The target is the bacterial large ribosomal subunit protein bL9: MKLILREDVEKLGDSGDIVEVRAGYGRNYLIPQGKAMMATDGALKQLDRIKEQAERRAELTIEAAQEMAERLETTSVTIPVSVGEDERIHGSVTNQDVAEALEQRDVTIDKRKISLDQDIKTLGEYTATVNLIGEIKPQIKVWVVKE

The starting design is a 94-residue minibinder: GLSEEEIFEIVDEMGDEFFEEYSEEFLEEIEESEESLEVFASDFVDKKFDKIVSQFDVELDDEQEEELDQMLYLLMYYDLIMIYKLMQKIKNNQ

Modelled complex:
């Protein structure tokens, strides 16, 4: 019988591999323990096509994220704040403020994906990291200026 | 019955929905896992499978439903494997 492995099985294959085993081994051990599932003839006929579609989708997603990262790496935002006598900020600068400033530049990013790289207490130049996907985490410049 | 091509098109649409909704969550969670890529990806697919299927209203006989389920499992699984491997290439080139 042909199976798709759901985990690594010593001397048989790795998770995701299609293997052929004796029916008793599959039906009475591998499948009931969740180590494998049955492979239909239909799924096997489409296997190469499925793998190619998965590869294409992942590549397109990475390419789109890398293009946005390049745009963000050249982007700066300006956040006006009120300050006291020593240029200390009244209030705080948050990831919400950065998301709103990006929106004004026609960039929509969920604030939960934005991290400030420094604790912002005075006017100046800072950076924020935008967590697009996985390891694609561009930095933007954040200018904190007087209202 | 639906044709083989029609079944693949439905599976592809389901896979698009899965990938759009969950690929980022997968990449975040696997960083905290001690399991291998393949085991973690398989478990992740199992947890999301019914949610994705339930979003589509498709009438199939038992044989075609089993075929769709296995094709969808494979597509979801390989989507996760591929995005992880591409991300590791990016990480290693930095």
């Amino acid at each position: 019988m042909k199976l798709i492995l759901r985990e690594d099985v010593e001397k048989l294959g790795d998770s995701g591999d299609i293997v052929e085993v004796r029916a008793g081994y599959g039906r009475n051990y591998l499948i009931p323990q969740g180590k494998a599932m049955m492979a239909t003839d239909g799924a096997l006929k489409q296997l190469d096509r499925i793998k190619e579609q998965a590869e294409r989708r992942a590549e397109l997603t990475i390419e789109a994220a890398q293009e946005m990262a390049e745009r963000l790496e050249t982007t700066s935002v300006t956040i006006p704040v009120s300050v006291g006598e020593d240029e200390r900020i009244h209030g705080s600068v948050t990831n919400q403020d950065v998301a709103e400033a990006l929106e004004q530049r026609d960039v929509t990013i969920d604030k939960r994906k934005i991290s400030l790289d420094q604790d912002i207490k005075t006017l100046g130049e800072y950076t924020a990291t935008v967590n697009l996907i996985g390891e694609i985490k561009p930095q933007i410049k954040v200018w904190v200026v007087k209202e | 019955g639906l044709s083989e091509e029609e079944i693949f098109e439905i599976v592809d649409e389901m896979g698009d929905e899965f990938f759009e909704e969950y690929s980022e969550e997968f990449l975040e969670e696997i960083e905290e896992s001690e399991e291998s890529l393949e085991v973690f990806a398989s478990d992740f697919v199992d947890k999301k499978f019914d949610k994705i299927v339930s979003q589509f209203d498709v009438e199939l006989d038992d044989e075609q439903e089993e075929e769709l389920d296995q094709m969808l499992y494979l597509l979801m699984y390989y989507d996760l494997i591929m995005i992880y491997k591409l991300m590791q290439k990016i990480k290693n080139n930095q």

The binder lays helices 1 and 3 along a helical stretch of the target, where nonpolar Leu47, Ile50, Ala54, Ala58 and Ile62 alternate with charged residues such as Arg49 and Arg57. Binder helix 2 meets target loops around Arg6 and Ser15, while the end of helix 3 reaches the target's Ile133–Ile136 loop. All structures and outcomes here are computed; none comes from a binding measurement. Each trial modifies the baseline, the best design so far.

## Trial 1: G15W/F19E/Y77N

With G15W/F19E/Y77N, predicted affinity falls sharply. The variant cannot be placed reliably, so only the old contacts offer clues: binder Phe19 rests against target Arg57, Ala58 and Thr61, and binder Tyr77 hydrogen-bonds to the target's Ser15 backbone. Removing both rings may cost packing, and tryptophan may crowd position 15.

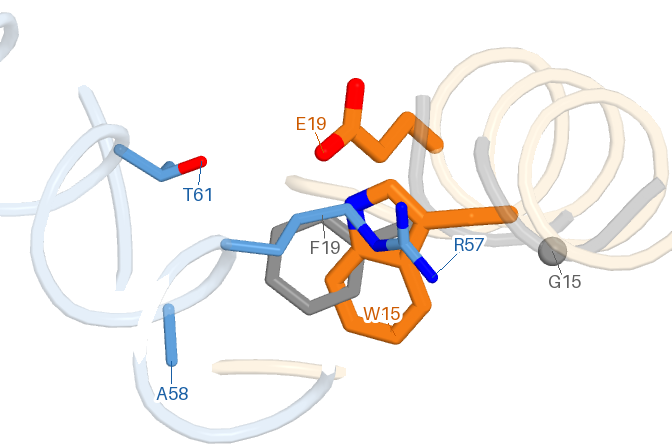
F19E and G15W laid onto the earlier pose near target Arg57, Ala58 and Thr61, with old side chains gray, new ones orange and target residues blue. Throughout, dashed lines are the polar contacts of just the one model drawn; the text counts only contacts that most of the models share.

## Trial 2: D12S/Q70V/L86F

D12S/Q70V/L86F ranks about level with the baseline. Binder Ser12 keeps a hydrogen bond to target Gln53 but loses the salt bridge to Arg57. Binder Val70 gives up hydrogen bonds to the target backbone, and Phe86 shifts from target Ile62 toward Glu55. The lost polar contacts seem dispensable or compensated.

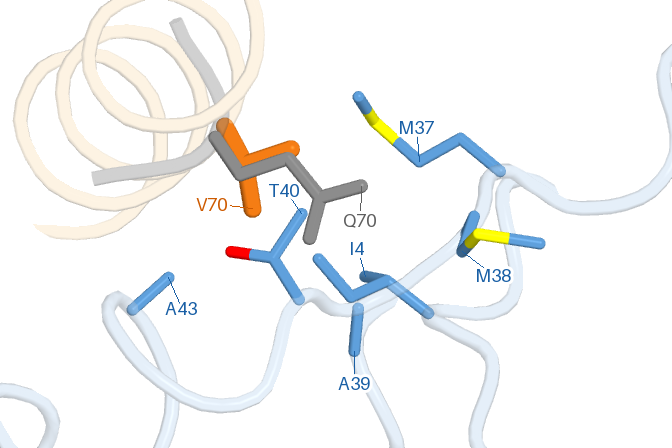
Q70V beside target Met37, Met38, Thr40 and Ala43.

## Trial 3: E4Q/F19Q/Y78T

E4Q/F19Q/Y78T ranks far worse and yields no dependable pose. It removes the charge pairing binder Glu4 with target Lys45, and the Tyr78 ring lying against target Lys51. Binder position 19 again turns polar, a suspect shared with trial 1.

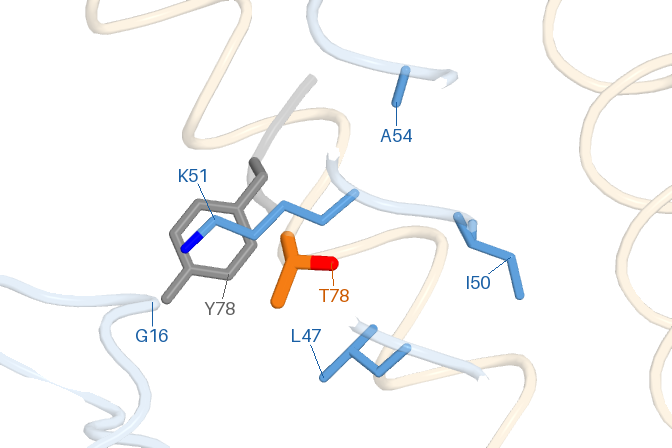
Y78T near target Leu47, Ile50 and Lys51.

## Trial 4: F8M/L74F/M87I/K91R

Predicted affinity falls with F8M/L74F/M87I/K91R. On binder helix 3, Phe74 reaches additional target residues, Ile18 and Ala43, and Arg91 pairs with target Glu135. However, binder Ile87 covers less of that loop, and binder Glu5 and Asp12 lose their original salt bridges. Added contacts need not mean a better fit.

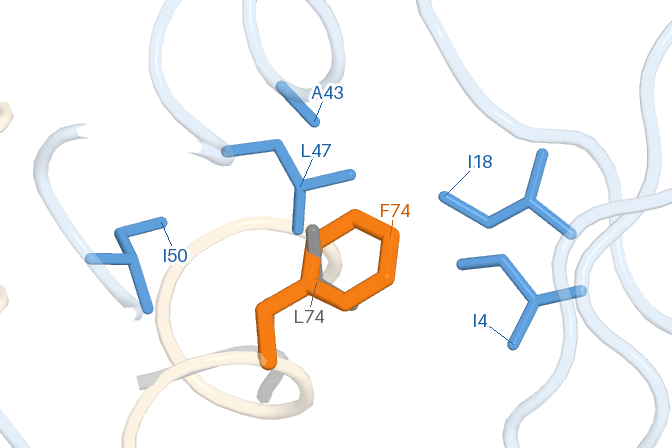
L74F among target Ile4, Ile18, Leu47 and Ile50.

## Trial 5: Q70E/Y77W/M82I/M87L

Q70E/Y77W/M82I/M87L leaves the ranking essentially unchanged. Binder Glu70 and Trp77 lack their predecessors' hydrogen bonds to the target backbone, while binder Ser42 and Tyr73 gain bonds to target Arg6. These changes may cancel.

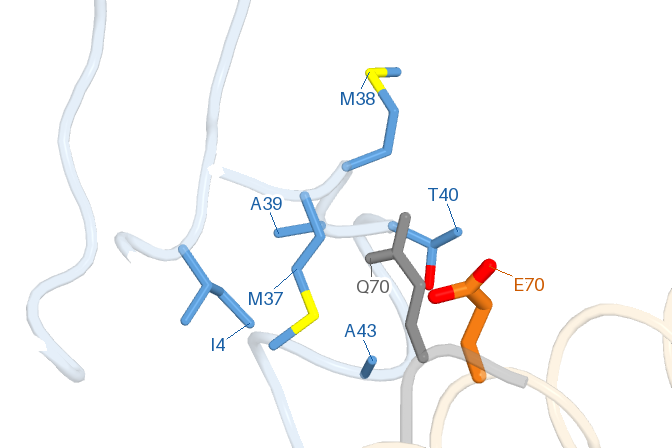
Q70E beside target Met37, Ala39 and Thr40.

## Trial 6: S36N/L74F/L75F/I83Q

The S36N/L74F/L75F/I83Q variant ranks worse and binds in a different modelled pose. Binder Phe75 leaves target Ile50, Gln53 and Ala54, and binder Gln83 abandons target Ala58 and Ile62 for Arg57. Adjacent bulky rings and a polar residue at a nonpolar site may together displace helix 3.

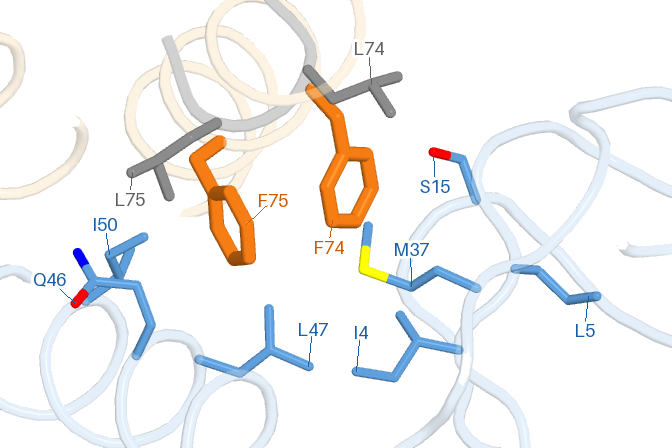
L74F and L75F near target Ile4, Met37 and Leu47, with the old binder laid onto the new pose.

## Trial 7: D16A/F19M/M82A/M87Q

Predicted affinity holds steady with D16A/F19M/M82A/M87Q. Binder Ala16 loses a salt bridge to target Arg57, but Met19 still leans on that arginine. Binder Ala82 retains target Ala54 and Glu55. Methionine, being long and nonpolar, may preserve enough of phenylalanine's character.

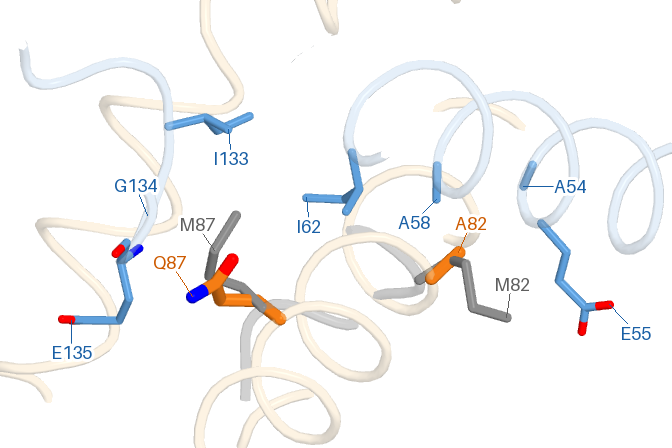
M87Q and M82A near target Ala54, Glu55, Gly134 and Glu135.

## Trial 8: F8W/L74F/Y77A/L86V

F8W/L74F/Y77A/L86V brings a large fall in predicted affinity. Binder Ala77 no longer reaches target Ser15 and Gly16, Val86 keeps only target Ile62, and Phe74 loses target Leu47. Thinner packing along helix 3 is a plausible cause.

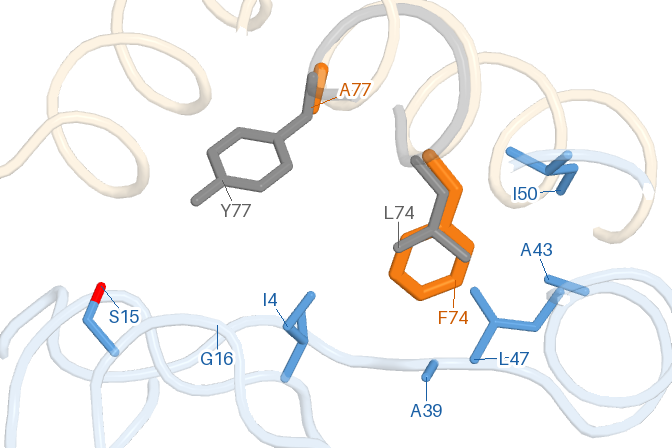
L74F and Y77A near target Ile4, Ser15, Gly16 and Ile50.

## Trial 9: D46E/Q70E/L74I/L86K

D46E/Q70E/L74I/L86K ranks much like the baseline. Binder Lys86 forms salt bridges with target Glu55 and Glu59 while keeping leucine's packing, perhaps offsetting the lost pairing of binder position 46 with target Arg6. Binder Ile74, similar in size to leucine, still meets target Ile4 and Ile50.

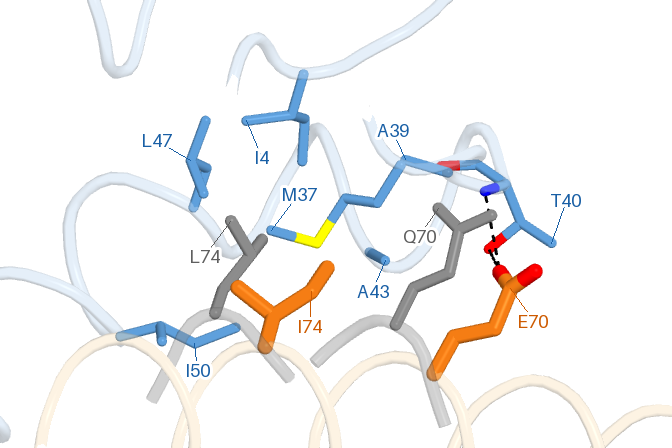
Q70E and L74I beside target Ile4, Thr40 and Ile50.

## Trial 10: E5D/L74R/D79G

Predicted affinity falls steeply with E5D/L74R/D79G. Binder Arg74 only grazes the nonpolar patch that leucine filled, and the salt bridges from binder positions 5 and 79 to target Arg49 and Arg57 disappear. Burying a charge is costly and glycine destabilizes helices, so both may contribute.

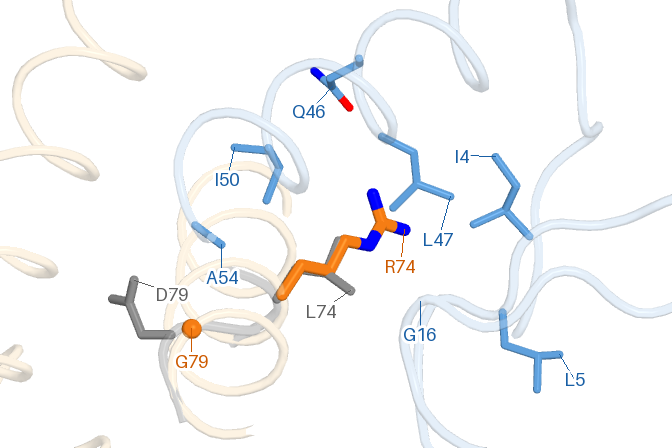
L74R and D79G near target Ile4, Ile50 and Ala54, with the old binder laid onto the new pose.

## Trial 11: Q70L/M82N/I83K

Q70L/M82N/I83K ranks far worse, leaving the starting design as the baseline. No trustworthy pose emerges. Binder Ile83 had faced target Ala58 and Ile62, a surface probably ill suited to lysine, though the other substitutions may share responsibility.

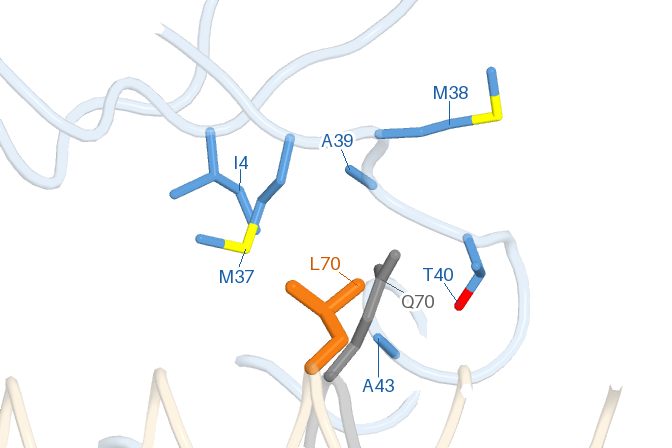
Q70L near target Met37, Ala39 and Thr40.

## Trial 12: D16A/E38G/Y77F/M87N

With D16A/E38G/Y77F/M87N, predicted affinity rises, and this variant becomes the baseline. Binder Asn87 hydrogen-bonds to the target's Glu135 backbone, while binder Gly38 and Val39 bond backbone to backbone with target Arg6. Binder Phe77 keeps a ring against target Gly16. Better engagement of the flanking loops may explain the gain, but no substitution is isolated.

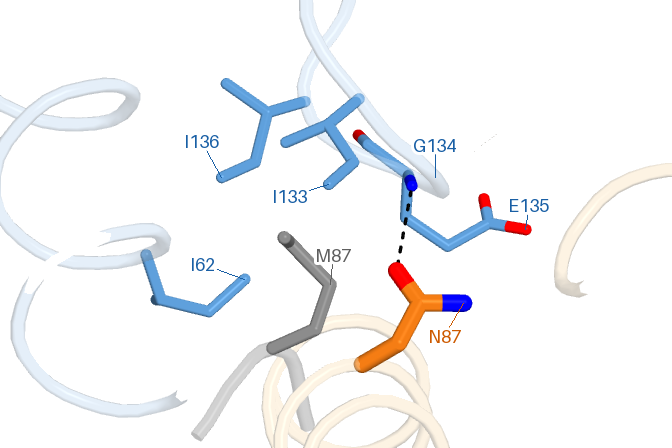
M87N beside target Gly134 and Glu135.

## Trial 13: E5D/S23A/Y73W/D79E

E5D/S23A/Y73W/D79E ranks better and is carried forward. The binder's larger Trp73 ring spans target Arg6 as well as Met37, and binder Asp46 regains the pairing with that arginine lost in trial 12. Binder Asp5 and Glu79 preserve the salt bridges to target Arg49 and Arg57. Ala23 and Glu79 may also stabilize the binder's helices.

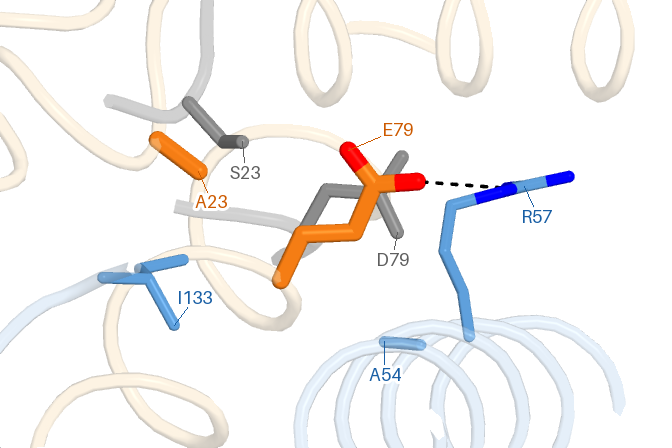
D79E and S23A with target Ala54, Arg57 and Ile133.

## Trial 14: F19M/E24D/E67T/E79Q

The ranking hardly moves with F19M/E24D/E67T/E79Q, so the baseline stays. Binder Gln79 hydrogen-bonds to target Arg57 in place of a salt bridge, suggesting that its charge is optional. Binder Met19 covers less surface, while Asp24 adds a bond to the target's Gly134 backbone.

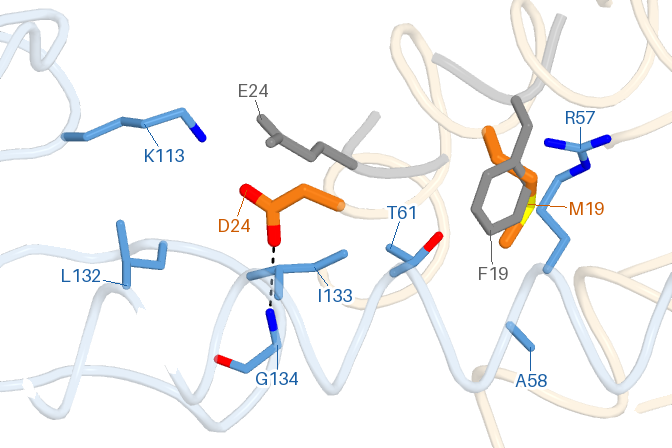
E24D and F19M near target Arg57, Lys113 and Gly134.

## Trial 15: L37V/V39N/I83L

Predicted affinity rises with L37V/V39N/I83L, giving a new baseline. On binder helix 2, Asn39 hydrogen-bonds to the backbone of target Asp8, which valine's side chain cannot do, and binder Ser36 also bonds to that aspartate. Binder Leu83 keeps only target Ile62, and Val37 has no lasting target contact. The new polar links are a plausible, unproven source of the gain.

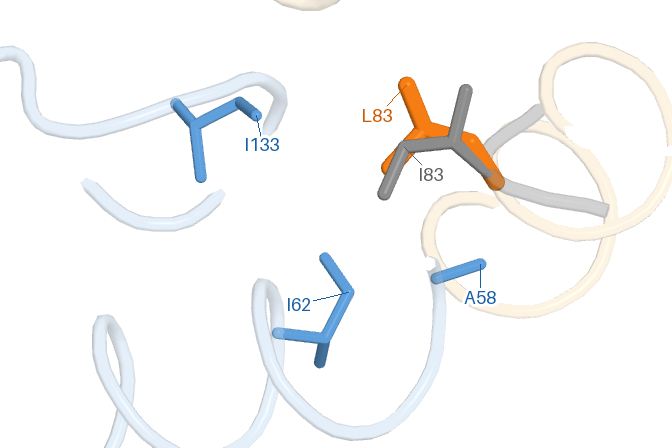
I83L near target Ala58, Ile62 and Ile133.

## Trial 16: A16E/E24D/F77L/L86P

A16E/E24D/F77L/L86P ranks worse and is set aside. Binder Leu77 loses target Gly16, and Pro86 merely brushes target Ile62, where leucine also covered Ala58 and Glu59. Lacking a backbone NH, proline may additionally distort helix 3.

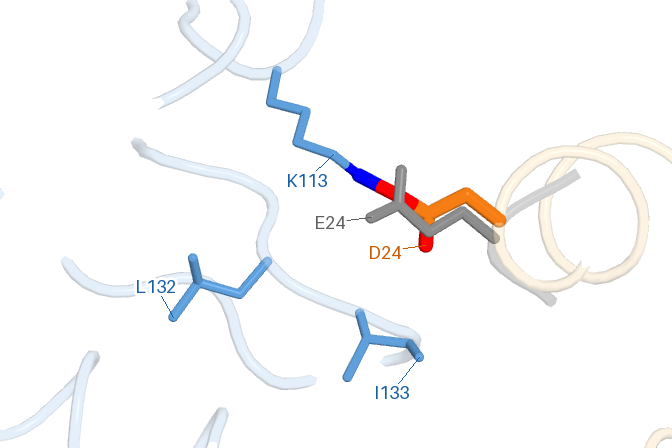
E24D beside target Lys113, Leu132 and Ile133.

## Trial 17: G15W/G38Q/M71V/N87Y

With G15W/G38Q/M71V/N87Y, predicted affinity falls far below the baseline. Binder Gln38 loses glycine's backbone bond to target Ser15, and Val71 loses target Gln46. Binder Tyr87 keeps asparagine's contacts, and Trp15 scarcely meets the target. These modest changes do not readily explain so large a fall.

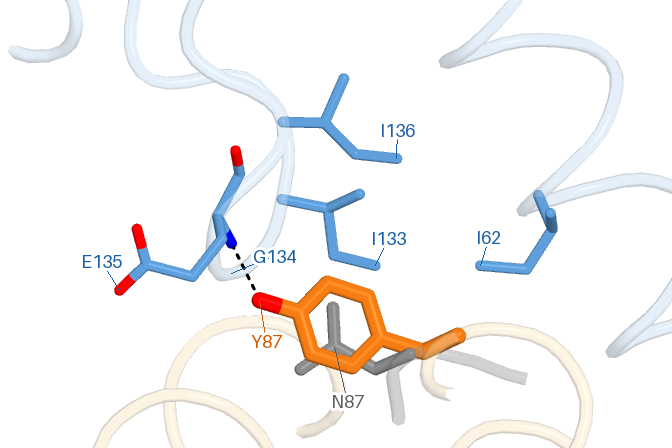
N87Y beside target Gly134, Glu135 and Ile136.

## The resulting design

The best design comes from trial 15 and ranks far better than the start. It carries E5D/D16A/S23A/L37V/E38G/V39N/Y73W/Y77F/D79E/I83L/M87N: GLSEDEIFEIVDEMGAEFFEEYAEEFLEEIEESEESVGNFASDFVDKKFDKIVSQFDVELDDEQEEELDQMLWLLMFYELIMLYKLNQKIKNNQ

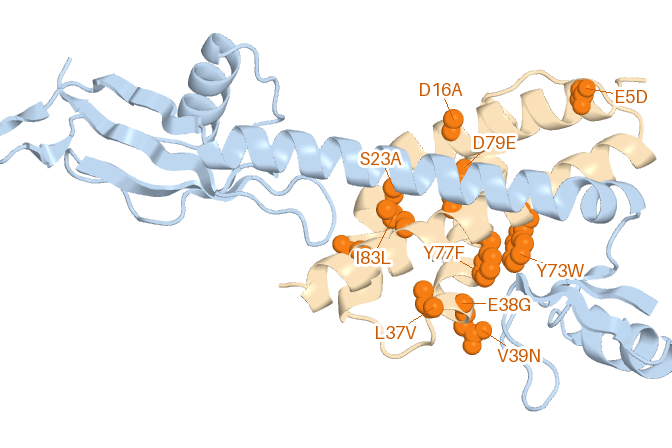
The final complex, with the target pale blue, the binder pale orange and side chains that differ from the start as orange spheres.

## What this target wants

Because substitutions always come in groups, each preference is an inference. The predictions favor a nonpolar face on binder helix 3: leucine or isoleucine at 74 against target Ile4 and Ile50, supported by binder Met71 and Leu75, and leucine or isoleucine at 83 against target Ile62. They also favor aromatic rings at binder positions 73, 77 and 78, a side chain with reach at 86, and phenylalanine or methionine at 19.

Around this core, they favor hydrogen bonds to the target's loops from binder Gly38, Asn39 and Asn87. Binder acids complement target Arg6, Arg49, Arg57 and Lys113, although several of these salt bridges appear individually expendable.

The binder changes to avoid are those seen only in variants with lower predicted affinity, notably phenylalanine or arginine at 74, polar residues at 19 or 83, a nonaromatic residue at 77, tryptophan at 15, valine at 86, and glycine or proline within helix 3.